Q: The target is an HTH MerR-type domain-containing protein from Actinomycetes, possibly just one domain of it. Its sequence is: MLIGELAQRTGVATRLLRYYEEQGLLHPHRDGNGYRSYPASAVATVARIRELLAAGLNTDDIALLMPCAEEAGPVQACEMSVRVMAERTADLERRIADLDRQRSELAAQLGASLAHAGGQPVPDLK

The starting design, an 89-residue minibinder, is: GPEEFLEALAKTKFTPEEKKKLIDSMQKIADLMAKGNLTAEEFKEISDADDIIEEIAKKKGIKEEDIEHMQEVIEDPELFDTAMKYINQ

Predicted complex (target, then binder):
């Protein structure tokens, strides 16, 4: 199919599909007239790219994962996708830990303020 | 081709607001594409910038067939510099 039909089927603008190609995520063939030609499986490929982006993967990560998502992907590519997903998960866990530290520090400050207000005579508030 | 888009820009008079929007949007796309390793949010920024350019170009009577070559202009540094000069005139 040509890029216009792919755009219609996926709800993704033709220029955005060209940006996916430029980032190495989509690999059209050139037909006899030089136009981009896509197999029927390209609809699923575009949907997969959007899912992986929504999951927080960047285009370099997705490019490493795509051989696993394609027909007859090699075992080594599937092992690479596990490593990429594990690295992204570990990064998210570090960010969660940082946020949890921030939450705990604020909770401790709040608790100290409440204990002071509740456990000591408080002057009239101004 | 891309030459037709550039010629359309050269023939078009933009308001100061349109010039700013076109320049900012085309620069955003160029910067993000050159950075690579794009996030979903960055692709949304490209799509939004692309919509702004298309809206202004169509309002000014630039043909859809010429607008389709915008990406080729943005990807080529010489064509990009020419486009910026034509918009800013």

Where does the binder sit?

A: It covers a mostly helical site that includes the target's R15, L16, R18, Y19, Y20, L53, T59 and D60. All structures and effects on binding described here are computed predictions, not laboratory measurements. Each design alters the parent sequence, meaning the best one so far, and every swap is in the binder.

Q: What happens with M33T and E54L together?

A: M33, in binder helix 2, rests against the target's Y19 and E22, while E54, in helix 3, forms a salt bridge with target R15. Predicted affinity is much lower, and the binder has no reliable placement. A shorter side chain at 33 or the lost charge pair could be responsible, but the two cannot be separated.

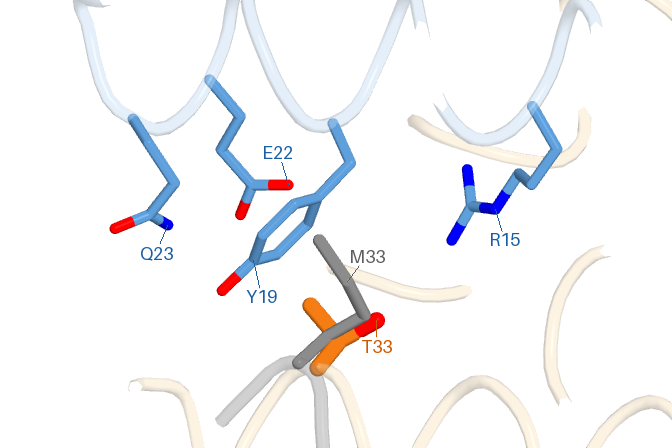
M33T is shown near target R15, Y19, E22 and Q23, with the old side chain gray, the new one orange and target residues blue. Only one of the repeated predictions is pictured each time, with dashes for its possible hydrogen bonds; the description keeps to bonds found in a majority of the models.

Q: What about F43K with E54Q?

A: F43, in helix 3, touches the target's L16, Y19, Y20, L53 and T59, and E54 pairs with target R15. This design also has far lower predicted affinity, with no dependable pose. Lysine probably pays heavily for bringing a charge into a largely nonpolar patch, though removing E54's charge may contribute.

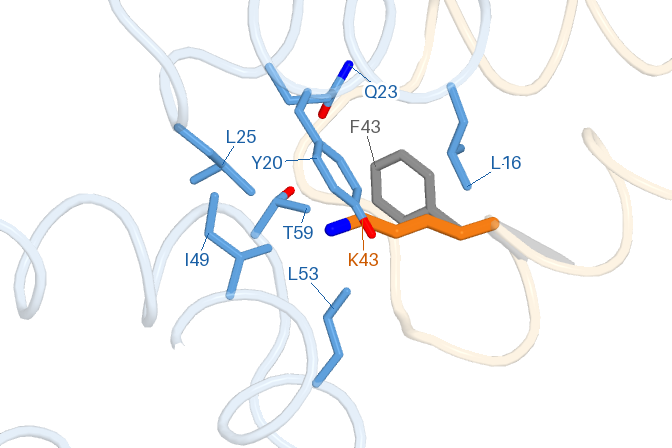
F43K is overlaid on the earlier pose, among target L16, Y20, L53 and T59.

Q: How does N37H fare?

A: N37 lies in the loop between helices 2 and 3. Its backbone hydrogen-bonds to target Q23 and T59, and its side chain lies against target D60, bonding to that residue's backbone. The swap lowers predicted affinity. Histidine still touches D60 but bonds to its side chain instead, which suggests that the bond to the backbone is the more valuable one.

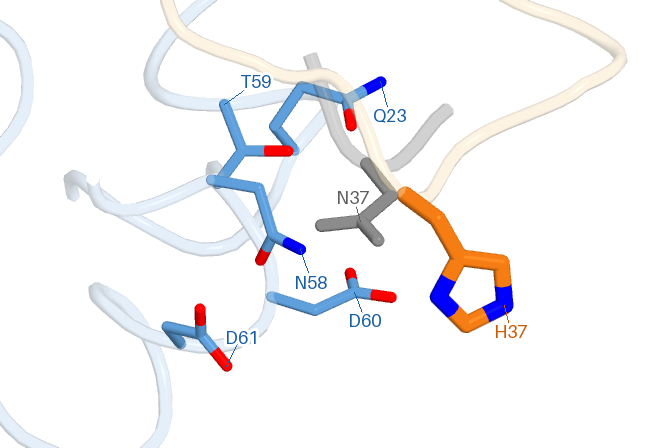
N37H appears beside target Q23, N58, T59 and D60.

Q: And I29M?

A: I29, in helix 2, leans on target Y19. With methionine there, predicted affinity is much lower, and the binder's position is uncertain. Branched isoleucine may suit this particular packing arrangement better than a long, flexible chain, but the contacts do not explain so large an effect.

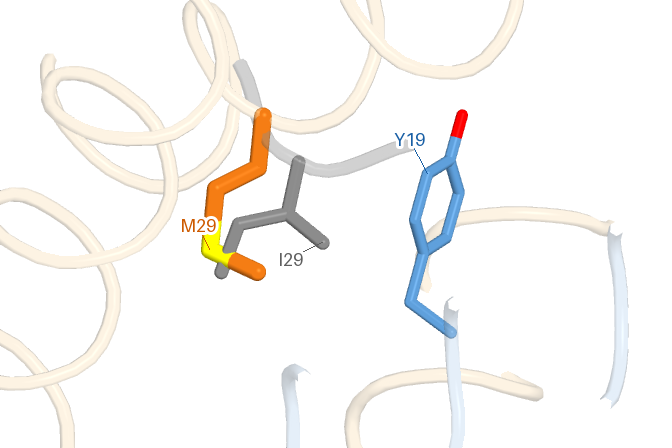
I29M is drawn with target Y19.

Q: What comes of pairing M33D with L38S?

A: M33 contacts target Y19 and E22. The loop residue L38 touches target Q23 and makes two hydrogen bonds to target T59 through its backbone. Predicted affinity is far lower, and no convincing complex emerges. Both swaps replace nonpolar bulk with small polar groups, and aspartate could also repel E22, so either might be to blame.

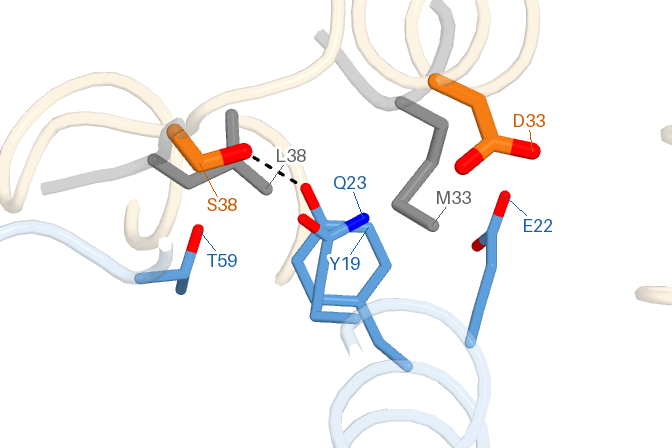
L38S and M33D are shown with target Y19, E22, Q23 and T59.

Q: What do F43V and M70S do together?

A: F43 spans the target patch around L16, Y19 and L53, whereas M70, in helix 4, only grazes target R15. Predicted affinity is higher, and both swaps enter the parent sequence.

The binder shifts. V43 touches just target L16, and S70 still only grazes R15. Binder I29 moves from target Y19 to R15, binder L38 gains Y19, and binder I46 gains L16. Meanwhile, M33 leaves target E22, and N37's backbone releases target Q23. A smaller nonpolar residue at 43 may let the binder settle into a better fit, although neither swap is tested alone.

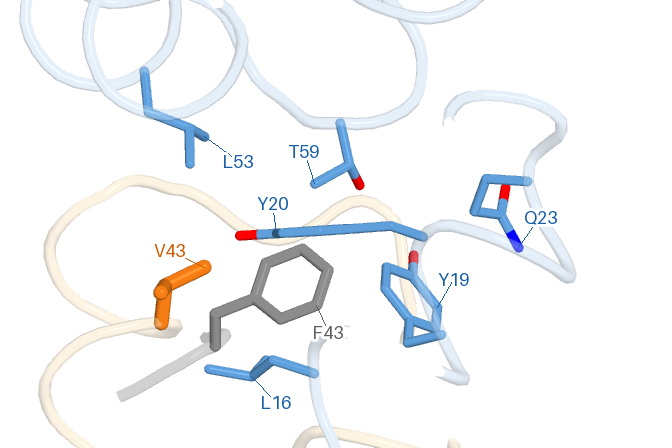
F43V is seen among target L16, Y19, Y20, L53 and T59.

Q: On that parent sequence, what does N37Q do?

A: N37 now bonds to target Y19 through its own backbone, while its side chain still meets target D60 and bonds to the backbone there. Glutamine gives much lower predicted affinity. Like histidine, it bonds to D60's side chain instead. New backbone bonds form, from binder G36 to target Y19 and Q23 and from binder L38 to Y19, without making up the difference. The extra carbon probably puts the amide out of register.

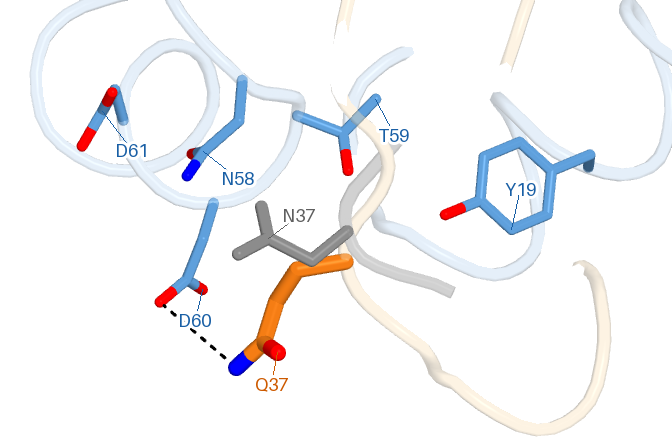
N37Q is pictured with target Y19, N58, T59 and D60.

Q: How about N37K plus S70W?

A: N37 links the loop to target Y19 and D60, and S70 sits at the fringe of target R15. The pair leaves predicted affinity far lower, without a trustworthy pose. Lysine might seem a match for acidic D60, but it cannot reproduce asparagine's short amide. A bulky tryptophan could also crowd R15, so the cause stays open.

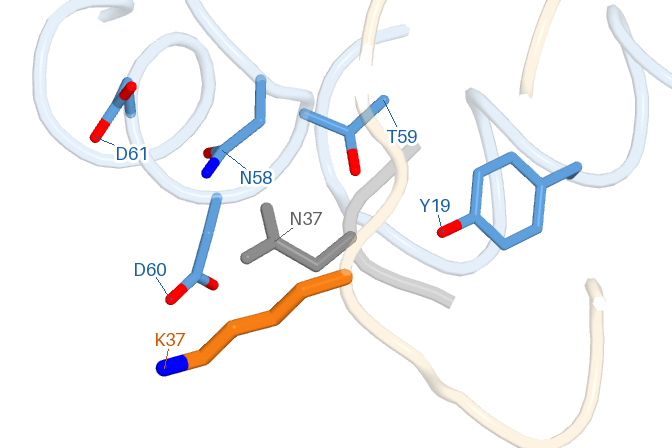
N37K is shown near target Y19, N58, T59 and D60.

Q: What is the effect of Q71F?

A: Q71, in helix 4, lies against target R15 and hydrogen-bonds to target R18. Predicted affinity is about the same, so the parent sequence keeps glutamine. Phenylalanine retains the R15 contact but loses the bond. Binder E54 and E68 gain salt bridges to R15, and E68 bonds to target T14, while binder I29 and I46 lose their packing on R15 and L16, respectively. These gains and losses plausibly cancel.

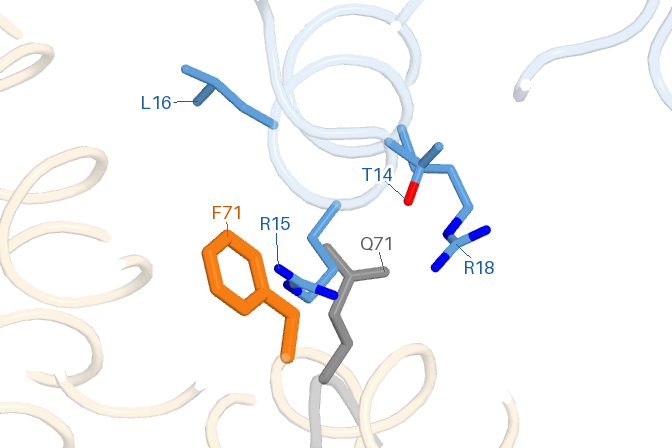
Q71F appears with target T14, R15, L16 and R18.

Q: And D50A?

A: D50, in helix 3, presses against target R15 and forms a salt bridge with it. Predicted affinity comes out lower. Alanine merely brushes target A13, and binder Q71 picks up a bond to R15's backbone. That bond seems a poor substitute for an acid beside the positively charged arginine.

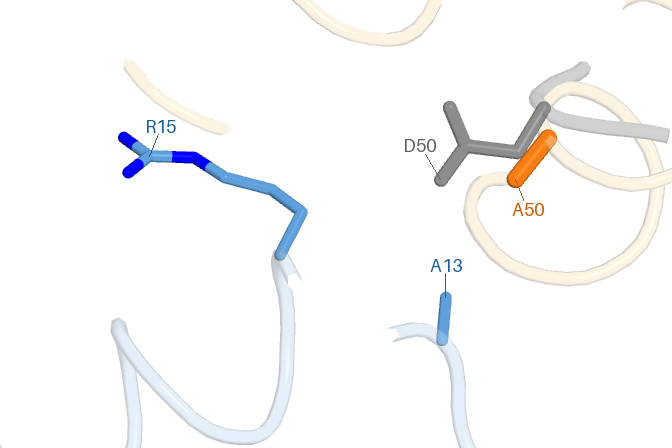
D50A is drawn beside target A13 and R15.

Q: What does N37E give?

A: N37 supplies the loop's bonds to target Y19 and the backbone of target D60. With glutamate, predicted affinity is much lower. The new side chain still touches D60, placing two negative charges close together, and the bond to D60's backbone disappears. Binder G36 and L38 gain backbone bonds to Y19, and Q71 bonds to target R15's backbone, but repulsion and the lost bond probably outweigh them.

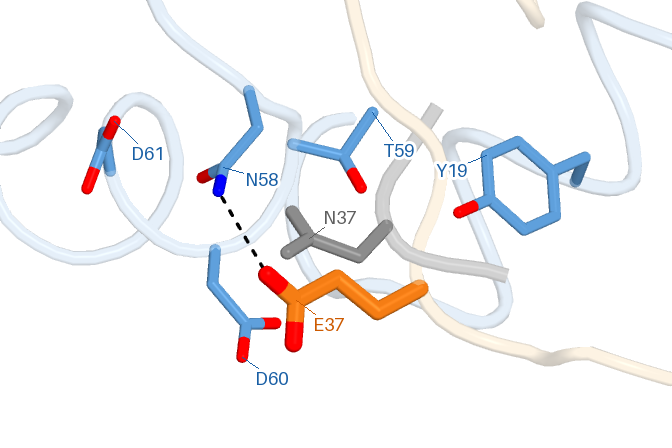
N37E is seen next to target Y19, N58, T59 and D60.

Q: What happens when I29M is combined with L38F?

A: In the current pose, I29 touches target R15, and L38 rests on target Y19 while its backbone bonds twice to target T59. This design has higher predicted affinity and becomes the parent sequence.

M29 keeps the R15 contact. F38 preserves both backbone bonds and spreads across target L16, Y19 and T59, and binder N37 adds a bond to target D60's side chain. The ring's broader packing is a plausible source of the gain, though it is not isolated. I29M alone lowers predicted affinity sharply in the starting design, so its effect apparently depends on the pose or its neighbors.

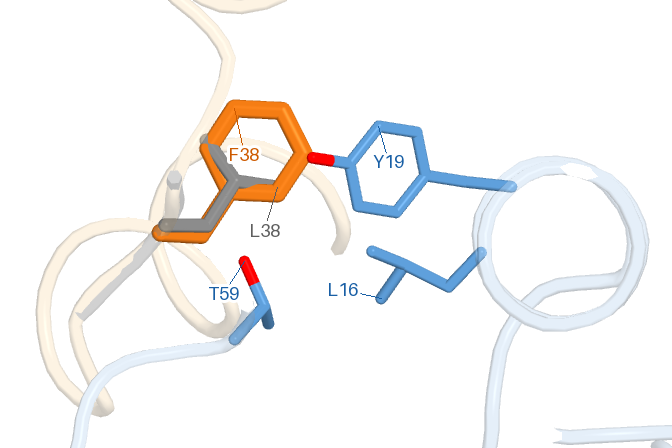
L38F is shown against target L16, Y19 and T59.

Q: What about N37E together with F38Y?

A: N37 now bonds to target Y19, N58 and D60, and F38 covers target L16, Y19 and T59. Predicted affinity is far lower, and the binder cannot be placed with confidence. Glutamate may again repel D60, but this pair does not reveal what tyrosine contributes.

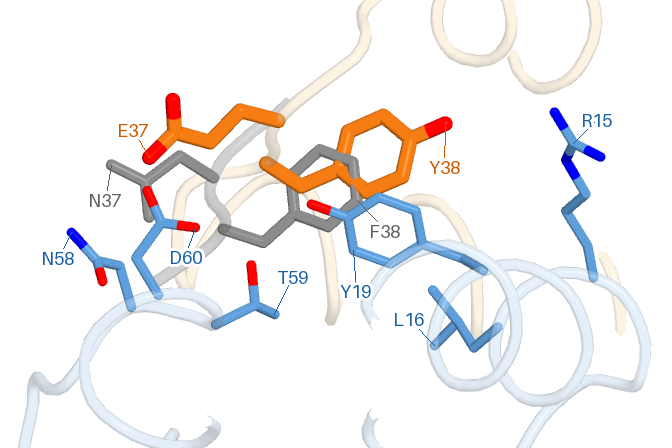
N37E and F38Y appear with target L16, Y19, N58, T59 and D60.

Q: And F38Y by itself?

A: F38 nestles against target L16, Y19 and T59, with its backbone bonded to T59. Adding just a hydroxyl makes predicted affinity much lower. There is no reliable pose to inspect, but the ring's tip may occupy a snug spot with neither room nor a partner for a polar group.

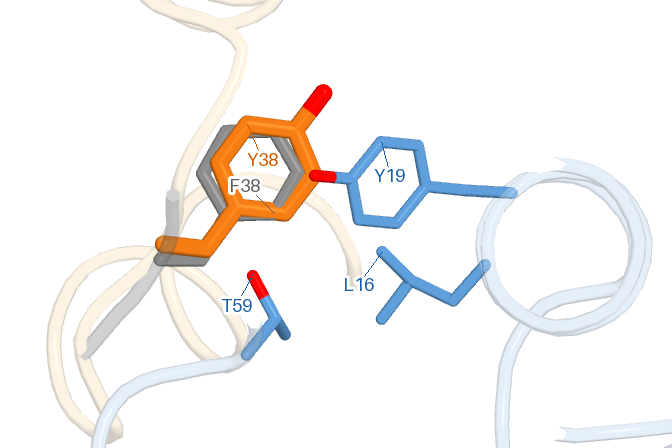
F38Y is pictured among target L16, Y19 and T59.

Q: How does M33F turn out?

A: M33 touches only target Y19 at this stage. Predicted affinity is higher with phenylalanine, which joins the parent sequence. F33 contacts both Y19 and target R15, and binder I46 also gains R15. A broad, flat ring likely suits the surface offered by a tyrosine ring and a long arginine side chain.

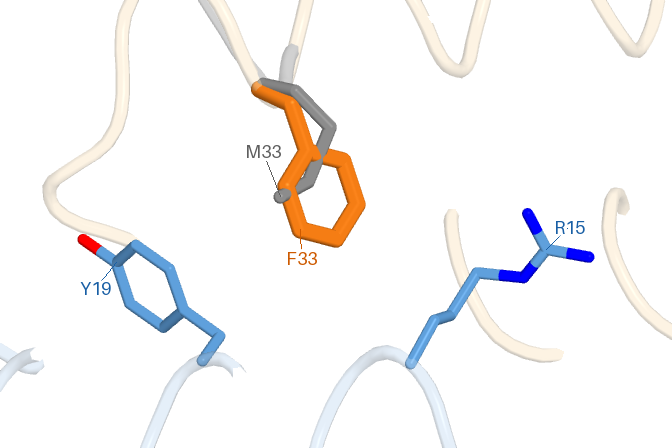
M33F is drawn with target R15 and Y19.

Q: What does F33Y change?

A: F33 lies against target R15 and Y19. Predicted affinity is essentially unchanged, and the parent sequence retains phenylalanine. Tyrosine stays on Y19 and trades packing against R15 for a hydrogen bond to its backbone. The hydroxyl finds a partner here, which may explain why it is tolerated at 33 but not at 38.

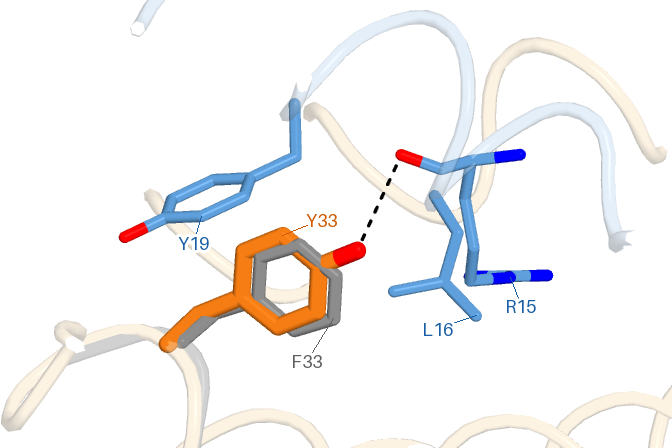
F33Y is shown beside target R15, L16 and Y19.

Q: Which design is best overall?

A: It carries I29M, M33F, L38F, F43V and M70S, and its sequence is: GPEEFLEALAKTKFTPEEKKKLIDSMQKMADLFAKGNFTAEEVKEISDADDIIEEIAKKKGIKEEDIEHSQEVIEDPELFDTAMKYINQ

Its predicted affinity is much higher than the starting design's, and its interface is modelled with confidence.

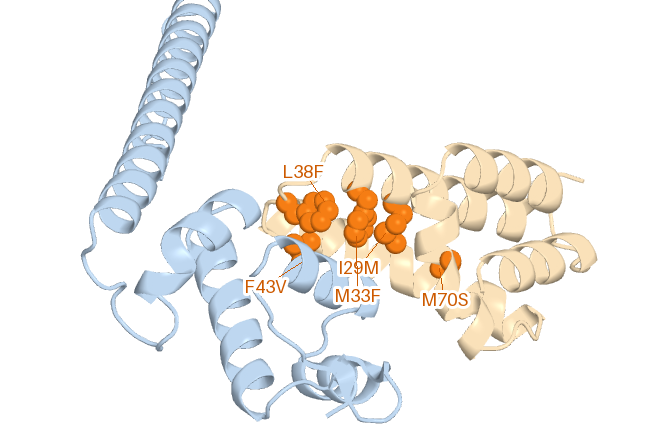
The whole final complex shows the target in pale blue, the binder in pale orange and the side chains that differ from the start as orange spheres.

Q: So what does this target want from a binder?

A: The predictions favor nonpolar coverage of the target's L16, Y19 and L53. The binder provides it with phenylalanine at 38, phenylalanine or tyrosine at 33, and the smaller A40, V43 and I46. They also favor surrounding target R15, with packing from binder M29, F33 and I46 and a salt bridge from D50. Binder S70 and Q71 add hydrogen bonds to R15, though neither is shown to be essential. In the loop, asparagine is preferred at 37, where it reaches target D60's backbone, while the backbone of residue 38 holds target T59.

The predictions argue against histidine, glutamine or glutamate at 37, tyrosine at 38 and alanine at 50. Lysine at 37 or 43, small polar residues at 33 or 38, tryptophan at 70 and removal of the acid at 54 also look risky, but that evidence comes only from paired swaps.